Interviewer: The target is a bacterial DUF1488 family protein, with this sequence: MNQGIIFSDLCQWQAESNRLKFMAQQQGVNIPCYVGLQRMQQLSGKVFLEEQEILSLFEQWRFDFEDEAEALIEQECFNDSGEIELPESV

The starting binder is an antibody Fv, numbered sequentially along its heavy (H:) and light (L:) chains: VH: QVQLVQSGAEVKKPGSSVKVSCKASGGIFSLYILHWVRQAPGQGLEWMGEIDVLFDATDYNQRFKGRVTITADESTSTAYMELSSLRSEDTAVYYCARKDLQQRSIEFDIWGQGTLVTVSS VL: DIVMTQTPLSLSVTPGQPASISCRSSQSLLNSRGANKLHWYLQKPGQSPQLLIYEASNRFSGVPDRFSGSGSGTDFTLKISRVEAEDVGVYYCMQKFRSPATFGQGTKLEIK

In silico complex, binder last:
Amino acid sequence: MNQGIIFSDLCQWQAESNRLKFMAQQQGVNIPCYVGLQRMQQLSGKVFLEEQEILSLFEQWRFDFEDEAEALIEQECFNDSGEIELPESV
Amino acid sequence: QVQLVQSGAEVKKPGSSVKVSCKASGGIFSLYILHWVRQAPGQGLEWMGEIDVLFDATDYNQRFKGRVTITADESTSTAYMELSSLRSEDTAVYYCARKDLQQRSIEFDIWGQGTLVTVSS
Amino acid sequence: DIVMTQTPLSLSVTPGQPASISCRSSQSLLNSRGANKLHWYLQKPGQSPQLLIYEASNRFSGVPDRFSGSGSGTDFTLKISRVEAEDVGVYYCMQKFRSPATFGQGTKLEIK
């Protein structure tokens, strides 16, 4: 079992790809994790979200996103770049 | 028995820079976020920014953008804050404070002793 | 930025009497798991701030049980059931929900 996944307290909105990046580390290896704009739109029920609203939504739901990312890491569901992408819809 | 020990007081001229150090002992430095908070004489507390040591990632208060640089050196368990283009309004006590990434709910539980920076001509 | 407003800004209390400090945020600090990202600190004269209460209502290790926190969302209260001489200092609320972290203006507690 892969144990000891730790998440950074920081996140970054990436406007060029419409996703929010947050970071995990497992056994000394950094693992970028992403949640897309579409997922944020579903959570808020809004079509238009400013960056500050996206950041606030992430902080509101951070624990849920981190738990989901942790599960994907444990299942080894990495993309071709070795990163974690949360599903765009539940 | 976690401690943060800061460098000593400094007197600076306007337009210069200051670099304050914050050395951690006890605990696991790589799991810290080191924050910098300042307090002007007789005033409240103002958050300046942070460094997440494990990820070597920073976040700055927009009020200081372009003037504040926060770094960390894991080999010495020391964080640094550099403030450039000093003005008299930057006269303050500068504190470092930590968050332990292993304690999700607890914020700024350990503080350094503070470093007085005086900016005068 | 989330604005944190404390009242009163100054409080003079006879030893043994209760004290109450209010903190209001310009936005809700409550997350999806029911945690309020609001914390209370005490800065005693000549000292660094020290953590008293984390996430609105949890006493930090070593903090006497005469200190309690309550509130949710945007309105929070710190109470001291019986003020003692060592409680003198400036009390700050702080939000760590959204960057930048912001503090209230402080409430100076004095002994009468």
């Amino acid at each position: 079992m892969n144990q000891g996944i730790i998440f950074s307290d920081l996140c970054q909105w990436q406007a060029e790809s419409n996703r929010l990046k947050f970071m995990a580390q497992q056994q000394g290896v950094n693992i970028p994790c992403y949640v897309g704009l579409q997922r944020m739109q579903q959570l808020s029920g809004k079509v238009f979200l400013e960056e500050q609203e996206i950041l606030s939504l992430f902080e509101q739901w951070r624990f849920d996103f981190e738990d989901e990312a942790e599960a994907l890491i444990e299942q080894e569901c990495f993309n071709d770049s070795g990163e974690i992408e949360l599903p765009e819809s539940v | 028995q976690v401690q943060l020990v800061q460098s000593g007081a400094e007197v600076k001229k306007p337009g210069s820079s200051v670099k304050v150090s914050c050395k951690a002992s006890g605990g696991i430095f790589s799991l810290y976020i080191l924050h910098w908070v300042r307090q002007a004489p007789g005033q409240g507390l103002e958050w300046m920014g942070e460094i997440d040591v494990l990820f070597d990632a920073t976040d700055y208060n927009q009020r200081f953008k372009g003037r504040v640089t926060i770094t960390a050196d894991e080999s010495t368990s020391t964080a640094y804050m550099e403030l450039s283009s000093l003005r008299s309004e930057d006269t303050a006590v500068y504190y470092c404070a930590r968050k332990d990434l292993q304690q999700r709910s607890i914020e700024f539980d350990i503080w350094g002793q503070g470093t007085l920076v005086t900016v005068s001509s | 930025d989330i604005v944190m407003t404390q009242t009163p800004l100054s409080l003079s209390v006879t030893p043994g009497q209760p004290a109450s400090i209010s903190c209001r945020s310009s936005q809700s600090l409550l997350n999806s798991r029911g945690a309020n990202k609001l914390h209370w600190y005490l800065q005693k004269p000549g000292q660094s701030p020290q953590l008293l209460i984390y996430e609105a209502s949890n006493r930090f290790s070593g903090v006497p049980d005469r200190f309690s926190g309550s509130g949710s969302g945007t309105d929070f209260t710190l109470k001291i059931s019986r003020v003692e001489a060592e409680d003198v200092g400036v009390y700050y609320c702080m939000q760590k929900f959204r960057s930048p972290a912001t503090f209230g203006q402080g409430t100076k507690l004095e002994i009468k």

Designer: All structures and effects on binding here are computed rather than measured, with each outcome reflecting how a structure prediction model scores the interface.

Interviewer: The first trial takes H: phenylalanine 55 to proline. What happens?

Designer: The variant is far inferior by the score, so the start remains the incumbent. H:Phe55, in CDR-H2, lies against the target's loop residues Phe7 and Ser8 and its strand residues Met23, Ala24, Gln25 and Asn30. With proline, no reliable binding arrangement is predicted. Proline probably cannot cover that surface, and its constrained backbone may also distort the binder's loop.

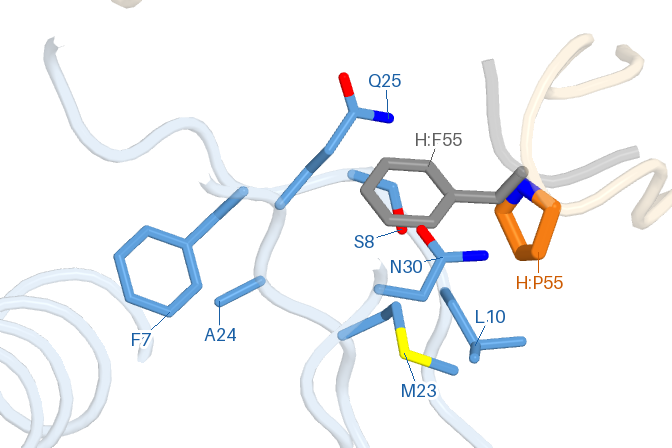
H: phenylalanine 55 to proline, with the old side chain gray, the new one orange, and target residues including Phe7, Met23 and Gln25 blue. Only one of the repeated predictions is pictured each time, with dashes for its possible hydrogen bonds; the text goes by what most predictions agree on, which may be fewer bonds.

Interviewer: What about L: asparagine 31 to leucine?

Designer: That is superior by the score and becomes the incumbent. In CDR-L1, L:Asn31 rests against Gln60 on a target helix. Leucine keeps that contact and also reaches the target's Phe63. A nonpolar side chain suits an aromatic neighbor, which may account for the gain in this background. Elsewhere, L:Phe97 picks up a contact with target Ser56.

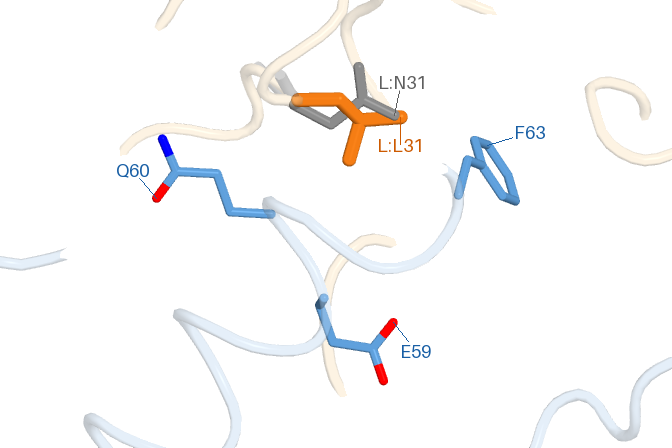
L: asparagine 31 to leucine, beside target Glu59, Gln60 and Phe63.

Interviewer: How does H: phenylalanine 55 to glutamine fare?

Designer: By the score it is far inferior, and the incumbent stays. The model can no longer place the binder with confidence, so there are no new contacts to interpret. Glutamine lacks proline's backbone constraint, which suggests that losing the broad, nonpolar ring over target Phe7, Met23 and Ala24 is damaging in itself.

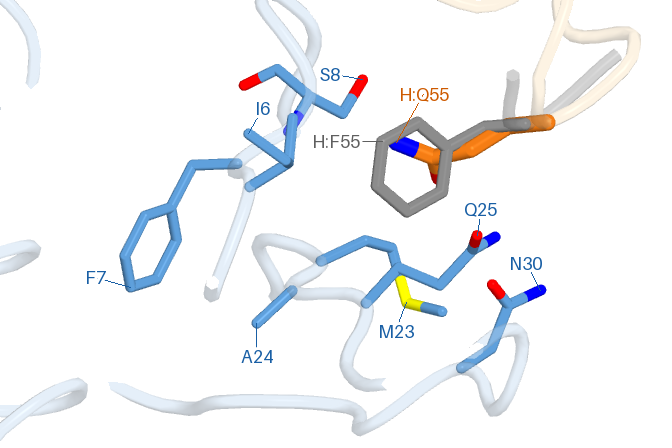
H: phenylalanine 55 to glutamine, laid onto the earlier design's pose near target residues including Phe7, Met23 and Ala24.

Interviewer: And H: tyrosine 32 to phenylalanine?

Designer: This substitution is superior by the score and is carried forward. It removes a hydroxyl group in CDR-H1, where neither residue makes a consistent contact with the target. On the other chain, L:Arg98 gains a hydrogen bond to the backbone of target Gln52. A subtle shift in how the binder sits is possible, but the local contacts do not explain the result.

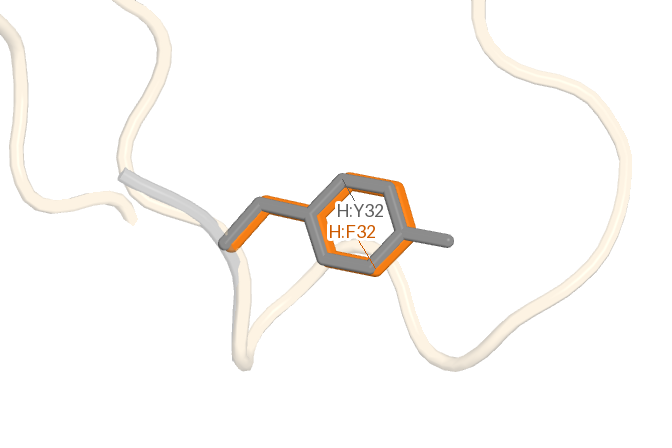
H: tyrosine 32 to phenylalanine, with no target residue close enough to be drawn.

Interviewer: What comes of H: aspartate 59 to glutamine?

Designer: It comes out inferior by the score, so aspartate stays. This CDR-H2 position touches the target's loop residue Leu10 with either side chain, so the contacts offer no clear reason. Glutamine is longer and uncharged, and this trial cannot tell which difference matters.

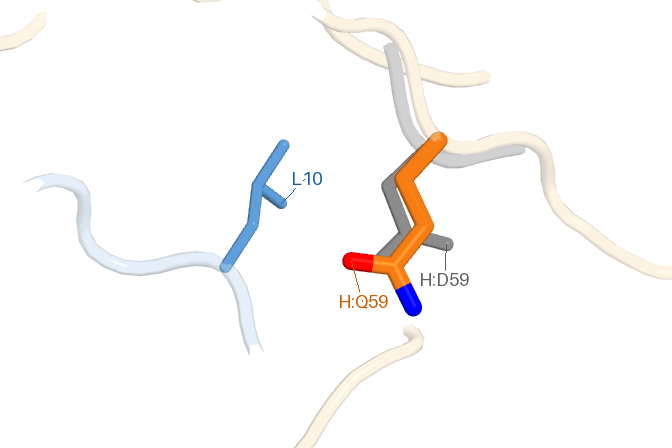
H: aspartate 59 to glutamine, next to target Leu10.

Interviewer: Next is H: leucine 101 to glutamine. How does it compare?

Designer: The score puts it far inferior to the incumbent, which is retained. H:Leu101, in CDR-H3, sits against target Ile6, a natural pairing of aliphatic side chains. Glutamine only grazes Ile6, Phe7 and Ser8. The likely cost is the loss of hydrophobic packing, with no hydrogen bond from the new amide to compensate.

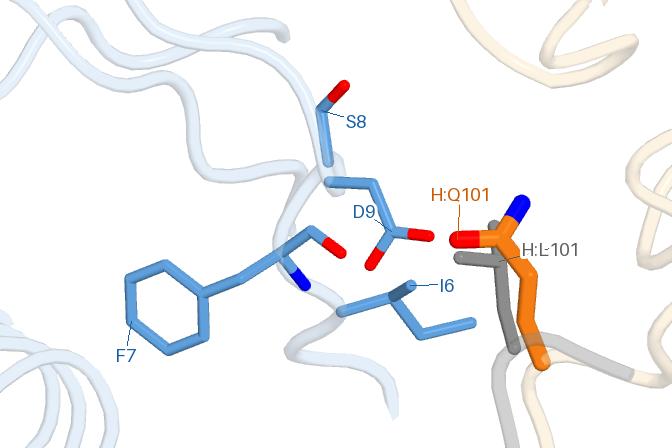
H: leucine 101 to glutamine, with target Ile6, Phe7, Ser8 and Asp9.

Interviewer: What does L: serine 32 to leucine do?

Designer: It makes the design far inferior by the score and is dropped. L:Ser32 holds CDR-L1 close to the target's helical surface. It hydrogen bonds to the backbone of Gln60, including through its own backbone, bonds to Asp64, and nestles against Trp61. With leucine, the prediction gives no dependable complex. The site probably needs a small, polar residue, whereas leucine both adds bulk and removes the hydroxyl.

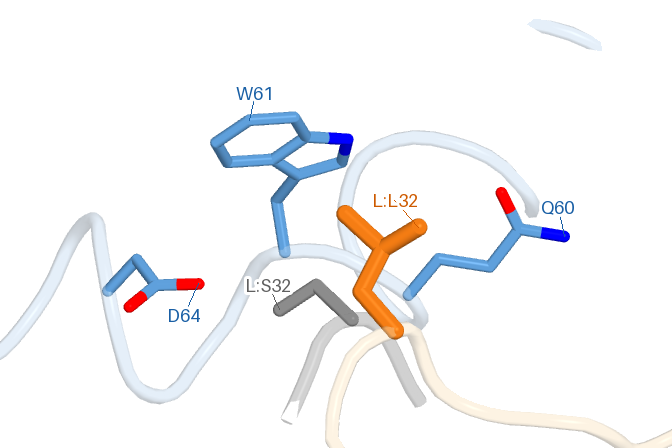
L: serine 32 to leucine, near target Gln60, Trp61 and Asp64.

Interviewer: And L: leucine 31 to serine?

Designer: Far inferior by the score, so leucine is kept. L:Leu31 leans on target Gln60 and Phe63, while the serine variant's placement is too uncertain to describe. Serine may be too short to fill the space beside Gln60, which both asparagine and leucine reach. The residue that suits L:32 is thus a poor match just one position away.

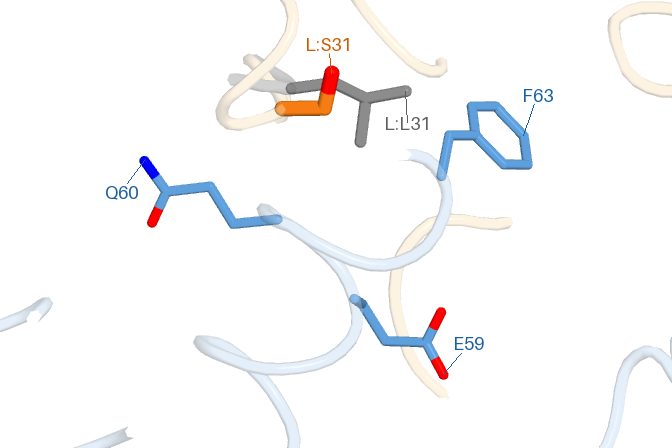
L: leucine 31 to serine, laid onto the earlier design's pose beside target Glu59, Gln60 and Phe63.

Interviewer: How about H: glutamine 102 to leucine?

Designer: The two are about level by the score, and the incumbent stands. H:Gln102, in CDR-H3, has no persistent contact with the target. Leucine reaches target Ile6, but H:Leu101 already lies against that residue, so further nonpolar cover may add little. A new contact does not necessarily improve predicted binding.

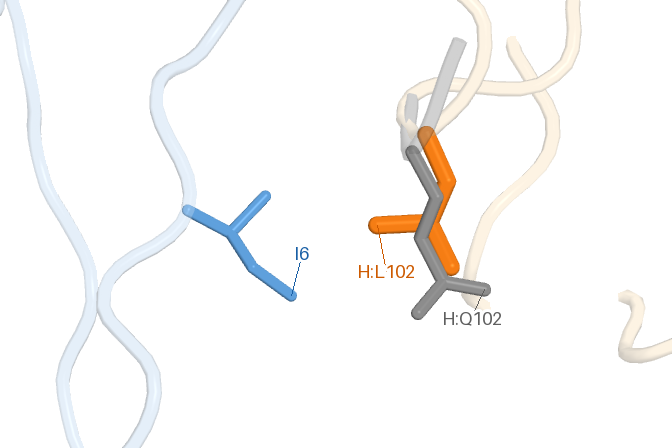
H: glutamine 102 to leucine, next to target Ile6.

Interviewer: What happens with H: aspartate 52 to glutamate?

Designer: The variant is superior by the score and takes over as the incumbent. H:Asp52, in CDR-H2, touches target Ser8 and hydrogen bonds both to it and to the backbone of Asp9. Glutamate, longer by one methylene, preserves all of this and extends to Leu10, although its charge comes close to that of Asp9.

The surroundings change too. H:Lys99 now meets target Asp9, while H:Glu50 loses both its contact with Leu10 and its like-charge approach to Asp9. The extra reach and the rearranged charges plausibly outweigh the new repulsion, though their contributions cannot be separated.

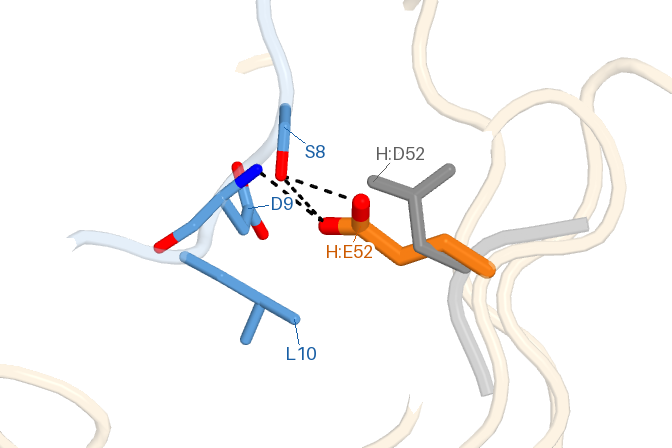
H: aspartate 52 to glutamate, with target Ser8, Asp9 and Leu10.

Interviewer: Where does H: isoleucine 33 to valine land?

Designer: Roughly even by the score, so isoleucine remains. H:Ile33, in CDR-H1, touches target Asp9, and the shorter valine makes no lasting contact. A hydrocarbon side chain against a charged residue probably contributes little to begin with.

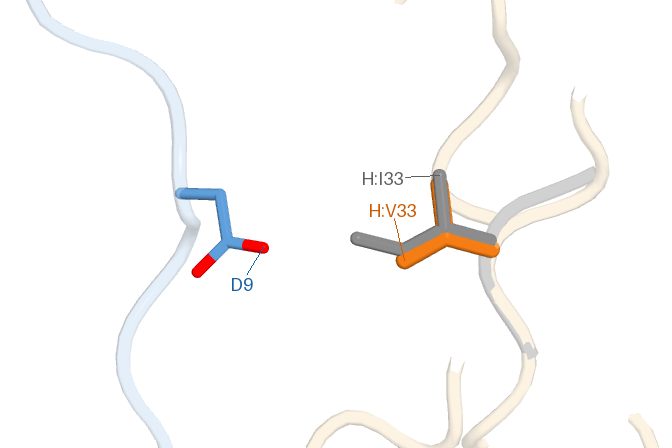
H: isoleucine 33 to valine, near target Asp9.

Interviewer: What about L: leucine 31 to asparagine, which restores the starting residue?

Designer: The score is essentially unchanged, and the incumbent keeps leucine. Asparagine retains the contact with target Gln60 but gives up Phe63, and H:Arg104 loses a salt bridge to target Asp67. Leucine's earlier advantage does not show now that H:Phe32 and H:Glu52 are present. Its benefit seems to depend on the rest of the design, and the contacts do not reveal why.

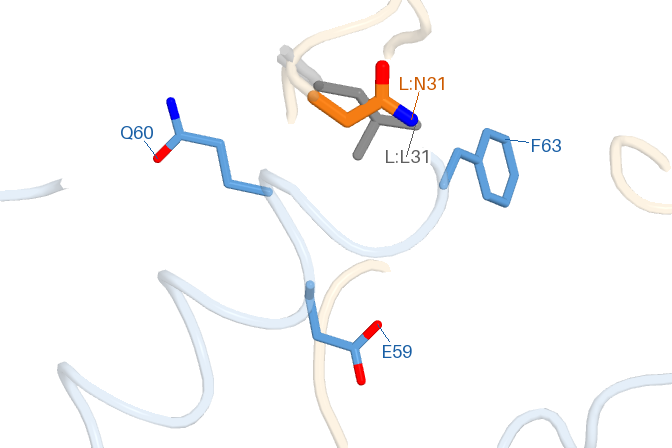
L: leucine 31 to asparagine, beside target Glu59, Gln60 and Phe63.

Interviewer: How does H: phenylalanine 55 to methionine fare?

Designer: Methionine is inferior by the score and is not adopted. In the incumbent, the ring covers target Ile6, Phe7, Ser8, Met23, Ala24 and Gln25. Methionine loses Ile6 and Phe7 while keeping the rest. H:Leu54 also loses a backbone hydrogen bond to target Gln25, and although H:Glu52 no longer sits near the like charge of Asp9, that apparently does not compensate. The setback is smaller than with proline or glutamine, suggesting that a flexible nonpolar side chain can partly stand in for the ring.

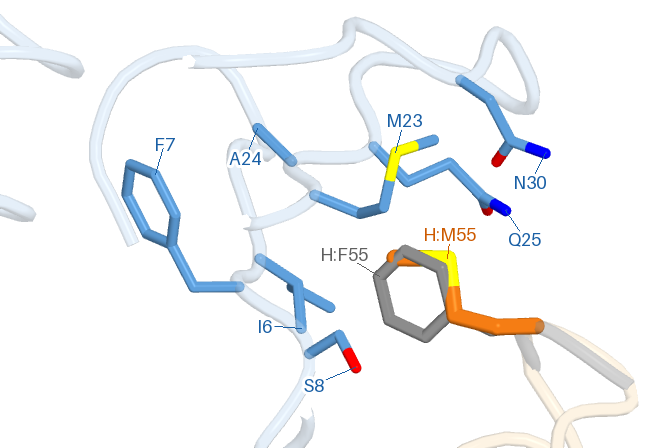
H: phenylalanine 55 to methionine, among target residues including Ile6, Phe7, Met23 and Gln25.

Interviewer: And L: leucine 30 to histidine?

Designer: It is comparable by the score, leaving the incumbent in place. Either side chain at this CDR-L1 position merely brushes target Gln60, so there is probably little interaction to gain or lose.

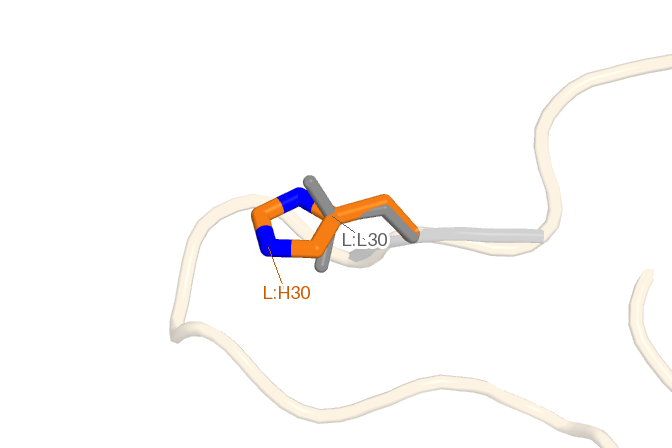
L: leucine 30 to histidine, with no target residue near enough to be drawn.

Interviewer: What does H: arginine 104 to leucine do?

Designer: By the score it about ties with the incumbent, so arginine stays. H:Arg104, in CDR-H3, lies against target Phe63 and forms salt bridges with Glu66 and Asp67. Leucine keeps only the Phe63 contact. The bridges may be worth little overall, as is common when charged groups must give up water to pair.

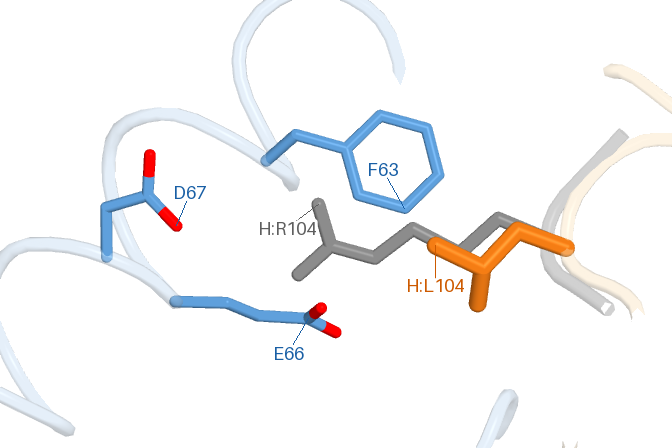
H: arginine 104 to leucine, with target Phe63, Glu66 and Asp67.

Interviewer: Which design is best overall?

Designer: The one combining L: asparagine 31 to leucine, H: tyrosine 32 to phenylalanine and H: aspartate 52 to glutamate. It is far superior to the start by the score, and its interface is predicted with confidence.

Its sequence is: VH: QVQLVQSGAEVKKPGSSVKVSCKASGGIFSLFILHWVRQAPGQGLEWMGEIEVLFDATDYNQRFKGRVTITADESTSTAYMELSSLRSEDTAVYYCARKDLQQRSIEFDIWGQGTLVTVSS VL: DIVMTQTPLSLSVTPGQPASISCRSSQSLLLSRGANKLHWYLQKPGQSPQLLIYEASNRFSGVPDRFSGSGSGTDFTLKISRVEAEDVGVYYCMQKFRSPATFGQGTKLEIK

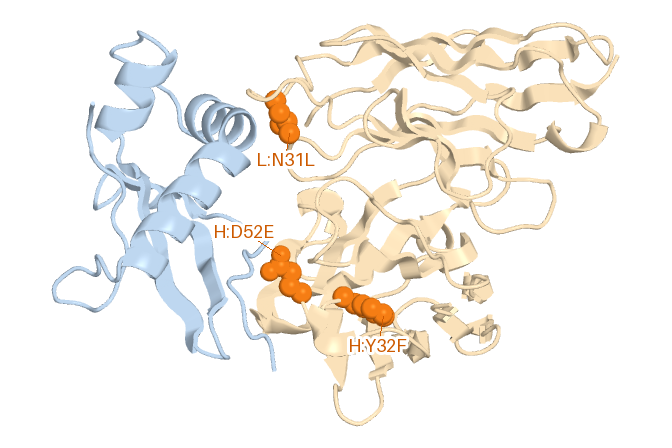
The whole final complex, with the target pale blue, the binder pale orange, and side chains that differ from the start as orange spheres.

Interviewer: So what does this target want from a binder?

Designer: Over the target's loop and strand surface, the predictions favor nonpolar side chains: phenylalanine at H:55, spanning Ile6 to Ser8 and Met23 to Gln25, and leucine at H:101 against Ile6. Nearby, they prefer glutamate to aspartate at H:52, and aspartate to glutamine at H:59. Phenylalanine is favored at H:32 without a clear structural reason.

On the target's helical surface, they favor a small, hydrogen-bonding serine at L:32 and enough reach at L:31 to meet Gln60, with leucine matching or exceeding asparagine. There is more latitude at H:33, H:102, H:104 and L:30, at least for the substitutions tried.

The predictions argue most strongly against proline or glutamine at H:55, glutamine at H:101, serine at L:31 and leucine at L:32, and even methionine falls short of the ring at H:55.